# Designing a nanobody against an IrrE N-terminal-like domain

The target was an IrrE N-terminal-like domain-containing protein from Pseudomonadota.

Target sequence: MSQAKQLLERHWNGRLPVDPKAIAEKAGVRVIADGSLAVQGLSGMFDIEDGTPTIRYNPNEPRARQRFTIGHEIGHFVLDHGRAYRDPVANFSARSFNPVEAAANRFAACLLMPADAIEDAIKESSNPTVSGLAEAFGVSELAMKYRLINLGWLRG

Starting nanobody, numbered sequentially along the chain: QVQLQESGGGLVQPGGSLRLSCAASGRTSSLRQMGWFRQAPGKGREFVASIGLLIVFTDYTDSVKGRFTISRDNAKNTMYLQMNNLKPEDTATYYCARFRPDPGNPGGFTESHWGQGTQVTVSS

A model of the two together, with the target as the first chain:
Amino acid sequence: MSQAKQLLERHWNGRLPVDPKAIAEKAGVRVIADGSLAVQGLSGMFDIEDGTPTIRYNPNEPRARQRFTIGHEIGHFVLDHGRAYRDPVANFSARSFNPVEAAANRFAACLLMPADAIEDAIKESSNPTVSGLAEAFGVSELAMKYRLINLGWLRG
Amino acid sequence: QVQLQESGGGLVQPGGSLRLSCAASGRTSSLRQMGWFRQAPGKGREFVASIGLLIVFTDYTDSVKGRFTISRDNAKNTMYLQMNNLKPEDTATYYCARFRPDPGNPGGFTESHWGQGTQVTVSS
């Protein structure tokens, strides 16, 4: 059972869109809006602040992006990635694909777009579309398209 | 067992049009997409177009965008490919398929069913 699925089983109220802030808080993680992240070129960060797991996100971004960012940072917490992967200098040193960031993105997708909820939404709709599913789940159309490909609903 | 029957192929001049049909029959499974693939002599089978069985979503290979249109009629369990402005490079055997995409192998399938193919020849 994936770690995203475990968090959903423990803390999700079962309503769409999934509220990642509420899930993080129930898991003991603080979630703080931090406008200063925009100056640093960051959408979010995760760190242990005074012994407390803390997510900061840029509140000036569109809501779907904020929600995905929070899910991404929960991924760093759950997968034990540490602060170094959020440092812009460390990202420059890698120069390429970052498997830690990819794992956090996959975690966010699983958390915000649960496979069973997607299947139920498709079966309950007479004409489901990518845009309609994206709206129902509070994510971008691109994120929903990739999720549907990764679940085998669409050809990749 | 799903069975697929193509029709509508033939010989056509460049710039002409054809409409391919694919009628499905037999027991359905949890297949998620259907589409058209083609194979020219001496080449591998290539993707042309797909349409979702449940999700309203179409996709096309670049060389046919704007010229080909895939559609379906659920009441007749039939898929269509409208091919306009045909070119000699479109000459191939066209196969319809119903399939379940394999997310672990892009472009692959965990289950697929294929028709026997219909010939499209574009020649002056």

All structures and binding effects described here were computed rather than measured.

## Design 1: R32Y

R32Y replaced a CDR1 arginine that hydrogen-bonded to the backbone of target L151 and G152 and lay against G152 and W153. With this mutation, the complex was predicted to form far less readily. The variant could not be placed reliably on the target, and the starting nanobody remained the parent. A rigid tyrosine probably could not reproduce arginine's flexible reach to the backbone.

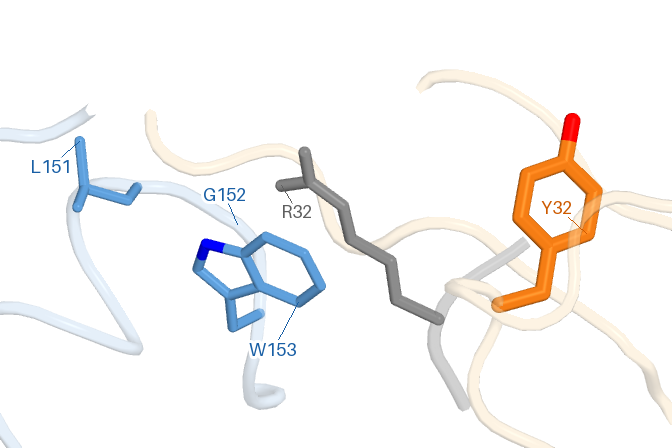
R32Y overlaid on the parent's pose beside target L151, G152 and W153, with the old side chain gray, the new one orange and target residues blue. The close-ups each come from a single predicted structure, whose polar contacts are dashed; the text goes by what most predictions agree on, which may be fewer bonds.

## Design 2: P101D

P101D changed a CDR3 proline that rested against G152, L154 and R155 in the target's C-terminal tail. The predicted verdict on binding was much worse, and the parent was kept. No dependable pose emerged. Aspartate may have loosened a loop that proline had constrained, while bringing charge into a close packing contact.

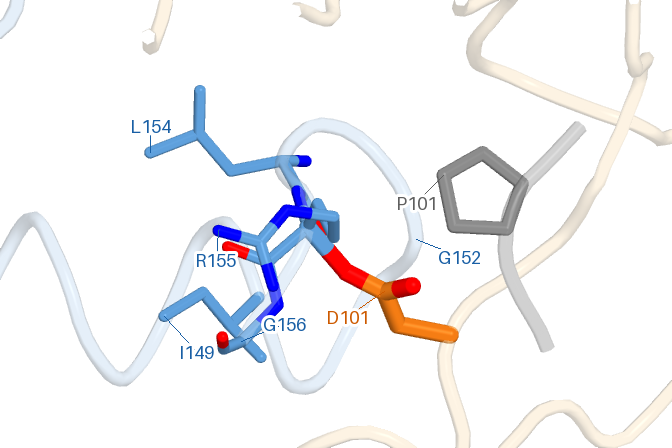
P101D beside target G152, L154 and R155.

## Design 3: R32Y/F57Y

R32Y again removed the arginine bonded to the target backbone, while F57Y added a hydroxyl to a CDR2 ring touching target K145 and L154. Against the target, this form was predicted to perform far worse than the parent and was dropped. Its placement was uncertain. R32Y alone had been similarly damaging, so the result revealed little about F57Y.

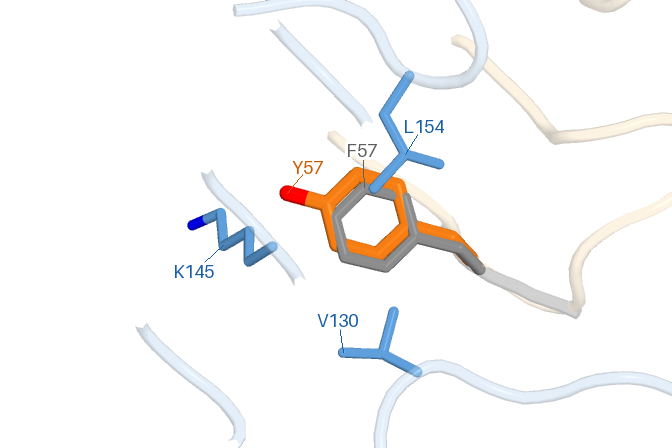
F57Y beside target V130, K145 and L154.

## Design 4: F57A

F57A removed the ring that lay against target K145 and L154. The mutation strengthened predicted binding, and this design became the parent. A57 only grazed target V130 and L154, so the contacts did not explain the gain. They did suggest that the interface could do without this ring.

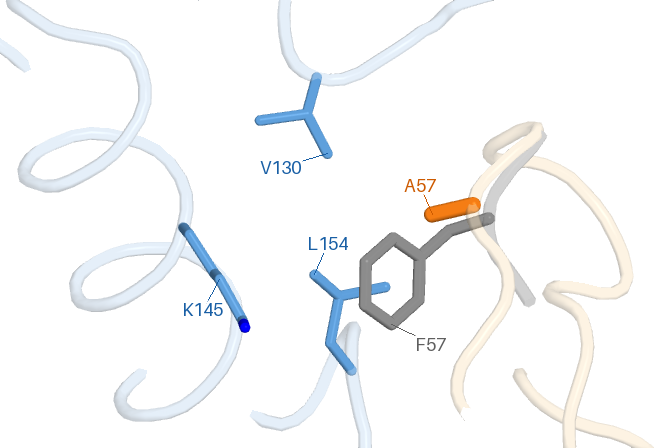
F57A beside target V130, K145 and L154.

## Design 5: Q33I/V56E

Q33I replaced a CDR1 glutamine that, in the new parent, touched target L154 and hydrogen-bonded to the W153 backbone. V56E replaced a CDR2 valine that contacted target N127 and P128 and shared a backbone hydrogen bond with P128. The complex was expected to form far less readily, and neither mutation was kept. No clear binding mode was found. Losing glutamine's hydrogen bond or pressing a carboxylate against the target loop could have been responsible.

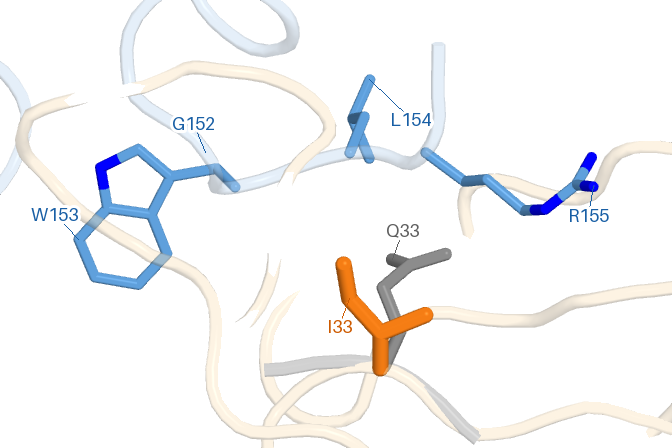
Q33I overlaid on the parent's pose near target W153, L154 and R155.

## Design 6: A57L/F99E

A57L enlarged a residue that lightly touched target V130 and L154, and F99E replaced a CDR3 ring lying against target R155. Computed binding worsened greatly, and the parent stood. The complex had no trustworthy geometry. Although glutamate can pair with arginine, it may have been a poor substitute for a broad aromatic face. The effect of A57L could not be separated.

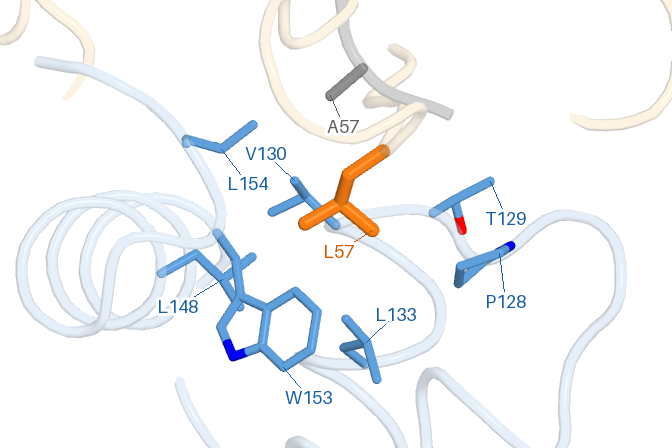
A57L near target V130, L133, L148 and L154.

## Design 7: Q33M/L54Y

Q33M replaced the glutamine contacting target W153 and L154, and L54Y replaced a CDR2 leucine touching target I122 and W153. This form was predicted to perform better than the parent, and both mutations were carried forward with F57A.

M33 lay against target L154 and R155, while Y54 kept the contact with W153. Binder V56 gained a contact with target T129, and binder A57 settled onto target L154. Flexible methionine may have suited the nonpolar parts of leucine and arginine, and tyrosine the tryptophan ring, but neither mutation was tested alone.

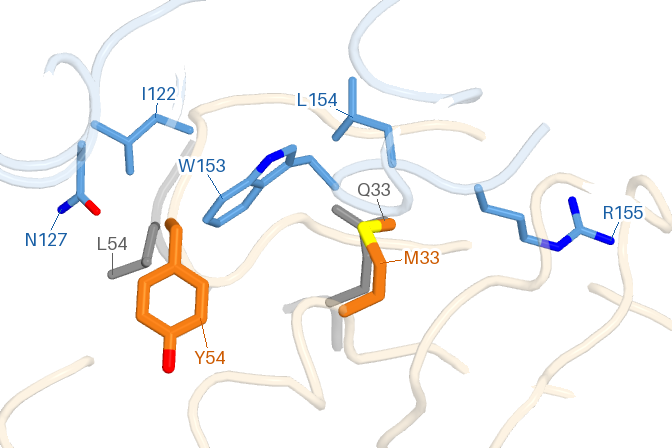
Q33M and L54Y beside target I122, W153, L154 and R155.

## Design 8: R32K/P101L

R32K altered the residue bonded to the backbone of target L151 and G152, and P101L replaced the proline against target G152, L154 and R155. The pair sharply weakened predicted binding and was discarded. No reliable pose was obtained. Preserving charge at one site and hydrophobicity at the other was insufficient, suggesting that arginine's guanidinium group, proline's ring or both mattered.

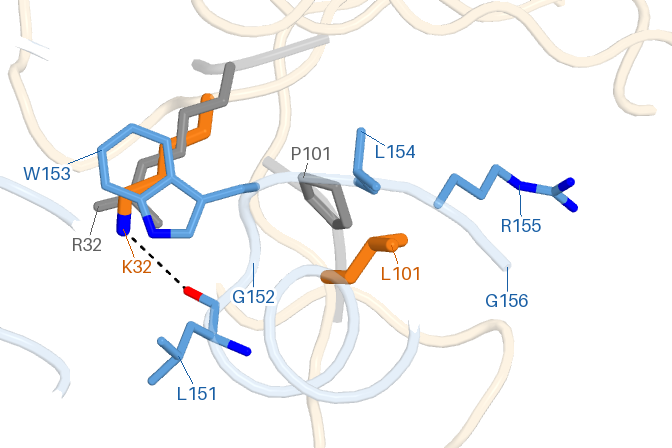
R32K and P101L beside target residues L151 through G156.

## Design 9: P101S

P101S put a small polar residue where proline had met target G152, L154 and R155. The complex was predicted to form far less readily, so proline stayed.

S101 only brushed target L154, R155 and G156. Binder R32 lost its hydrogen bond to target G152, and binder V56 its packing against target P128. A new salt bridge from binder D59 to target R155 and a contact from binder I55 to target T129 did not compensate. These scattered changes suggested that proline helped to seat the whole interface.

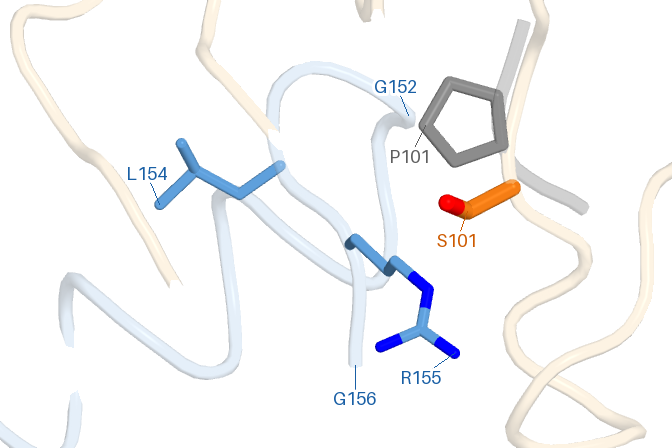
P101S beside target G152, L154, R155 and G156.

## Design 10: G107K

G107K added a long side chain to a CDR3 position that scarcely reached target R155 and G156. Predicted binding held about steady, and the parent was retained. K107 made fuller contact with both residues, while binder P106 gained contacts with target I149 and G156, including a backbone hydrogen bond to G156. The cost of ordering a flexible lysine and the target's chain end may have offset these additions.

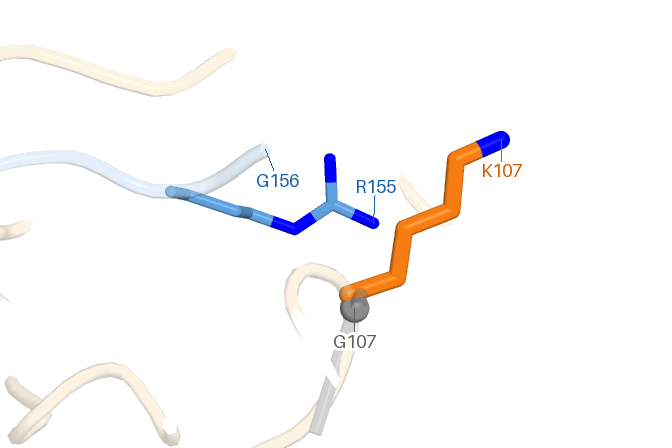
G107K beside target R155 and G156.

## Design 11: I55Y/P101N

I55Y changed a CDR2 isoleucine nestled among target I122, L133, L148, W153 and L154, while P101N removed the proline against the target's tail. This form performed far worse than the parent in the prediction and was set aside. Its orientation remained unresolved. Tyrosine may have been too bulky or polar for the hydrophobic cluster, although losing proline could have explained the result by itself.

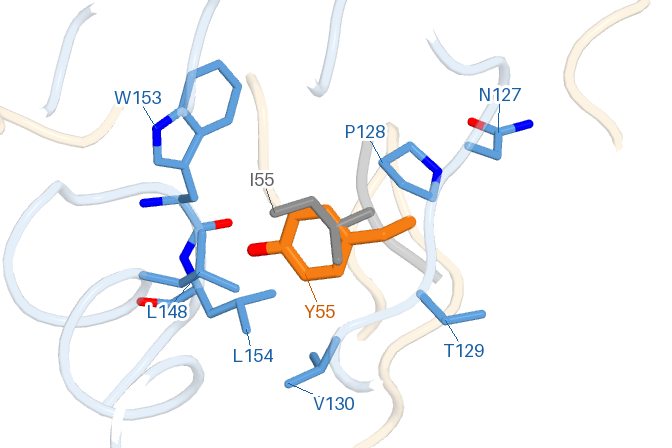
I55Y overlaid on the parent's pose near target P128, L148, W153 and L154.

## Design 12: Y54M/P103L

Y54M removed the ring against target W153, and P103L replaced a CDR3 proline touching target N150 and G152. Together they greatly weakened modelled binding, and neither was adopted. No convincing arrangement of the complex emerged. Position 54 had already accommodated nonaromatic leucine, which made the proline change the likelier cause, though it was not isolated.

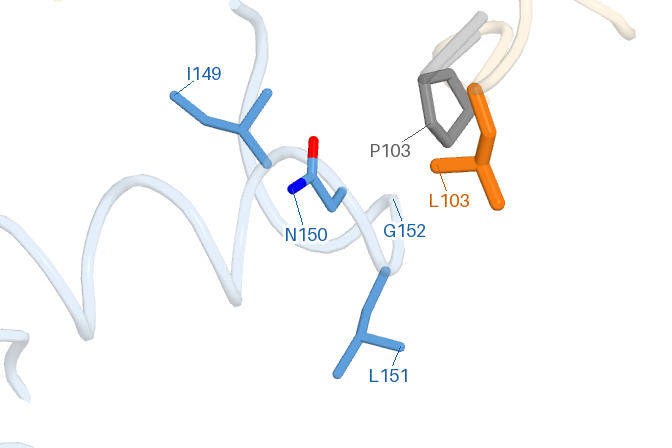
P103L beside target I149, N150, L151 and G152.

## Design 13: F99L

F99L exchanged the ring against target R155 for a smaller aliphatic side chain. The complex was expected to form less readily, and F99 was kept.

L99 made no consistent target contact, and the pose shifted. Binder S29 gained a backbone hydrogen bond to target K123, and binder Y54 reached target I122. Binder R32 traded its bond to target G152 for a salt bridge with E119, while binder I55 and V56 lost target W153 and N127, respectively. The flat ring had probably helped to fix the nanobody's orientation by lying against arginine.

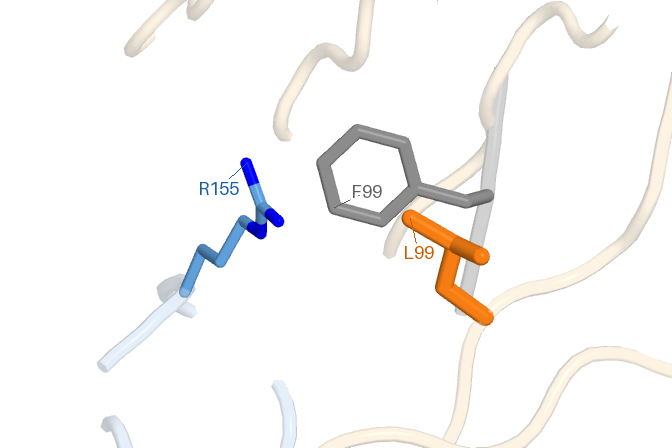
F99L beside target R155.

## Design 14: V56K

V56K replaced the valine that fitted against target N127, P128 and T129 and shared a backbone hydrogen bond with P128. The computed verdict on binding was worse, leaving the parent unchanged. K56 kept the hydrogen bond but lost the packing, although binder I55 picked up target T129. This loop apparently suited compact valine better than a long, charged side chain, consistent with the design containing V56E.

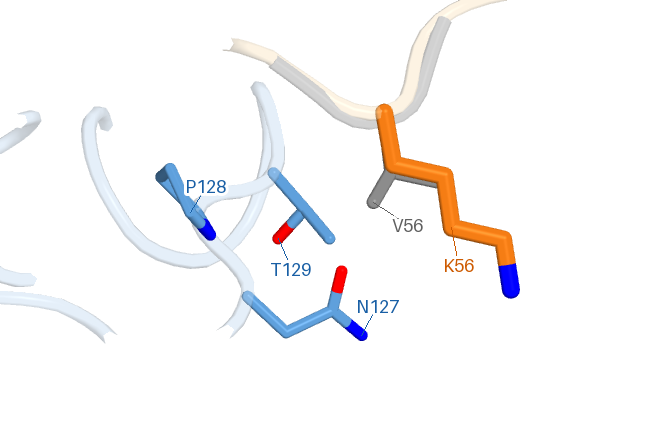
V56K beside target N127, P128 and T129.

## Design 15: M33Y

M33Y placed a ring where methionine had touched target L154 and R155. This form was predicted to perform worse than the parent and was not retained.

Y33 kept both contacts and hydrogen-bonded to the target R155 backbone. Binder S50 also bonded to target R155, and binder Y54 and I55 reached target I122 and P128, respectively. However, I55 lost target W153, and binder V56 lost both target N127 and its backbone bond to P128. Accommodating the rigid ring may have unseated CDR2, outweighing the new bonds.

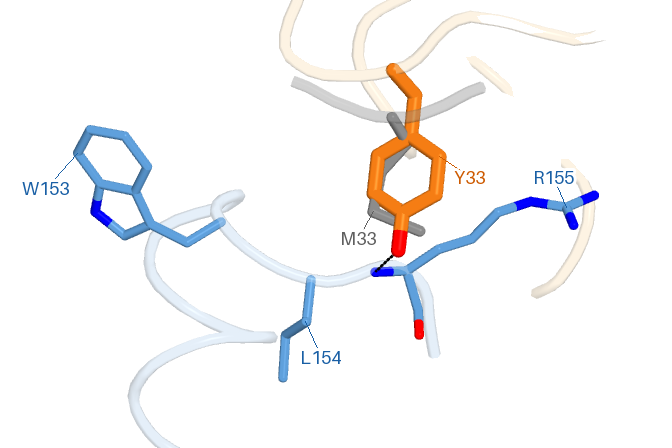
M33Y beside target W153, L154 and R155.

## Design 16: A57Y/N105R

A57Y enlarged the alanine against target L154, and N105R changed a CDR3 residue with no persistent target contact. The pair strengthened predicted binding, and both mutations were kept.

Y57 lay against target K145 and L154, while R105 still had no regular partner. Restored aromatic packing was a plausible explanation, but an indirect effect of R105 could not be excluded. Because removing phenylalanine from position 57 had also helped in an earlier parent, side-chain size alone did not explain this site.

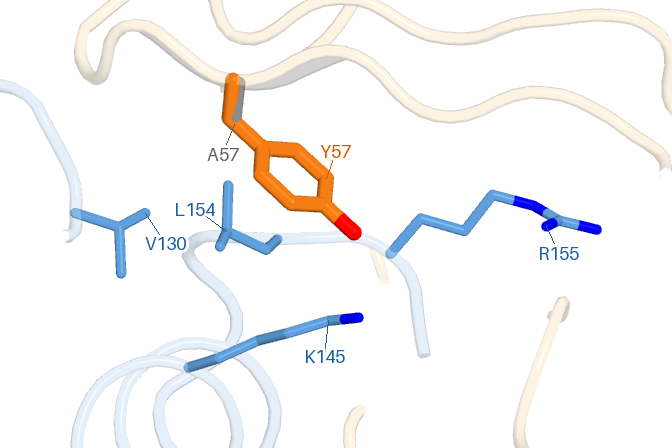
A57Y beside target V130, K145, L154 and R155.

## What the predictions favored

Design 16 was the best overall, with predicted binding far better than that of the starting nanobody and a confidently modelled interface. Relative to the start, it carried Q33M/L54Y/F57Y/N105R.

Final sequence: QVQLQESGGGLVQPGGSLRLSCAASGRTSSLRMMGWFRQAPGKGREFVASIGLYIVYTDYTDSVKGRFTISRDNAKNTMYLQMNNLKPEDTATYYCARFRPDPGRPGGFTESHWGQGTQVTVSS

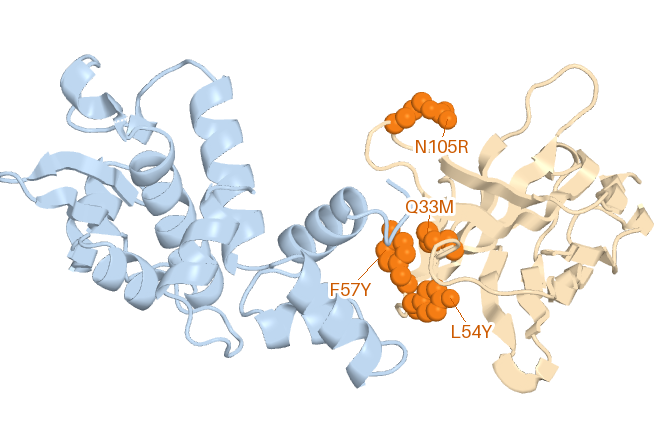
The whole final complex, with the target pale blue, the binder pale orange and the side chains of Q33M/L54Y/F57Y/N105R as orange spheres.

The predictions favored a binder that gripped the target's C-terminal tail. The clearest preferences, each supported by single mutations, were for binder R32 to hydrogen-bond to the target backbone, aromatic F99 to lie against target R155, and rigid P101 to fit against target L154 and R155. Binder P103, G107 and framework F47 added contacts in the same region. In CDR2, compact V56 suited the target's N127–T129 loop, and aliphatic I55 occupied the hydrophobic cluster, although I55 was never changed alone.

The favored combinations placed flexible, nonpolar methionine at binder position 33 and tyrosines at 54 and 57, alongside R105, with alanine also acceptable at 57. The predictions argued against replacing P101, removing the ring at 99, introducing tyrosine at 32 or 33, or putting a long, charged residue at 56. Extra hydrogen bonds and salt bridges brought no net predicted benefit when the established contacts were disturbed.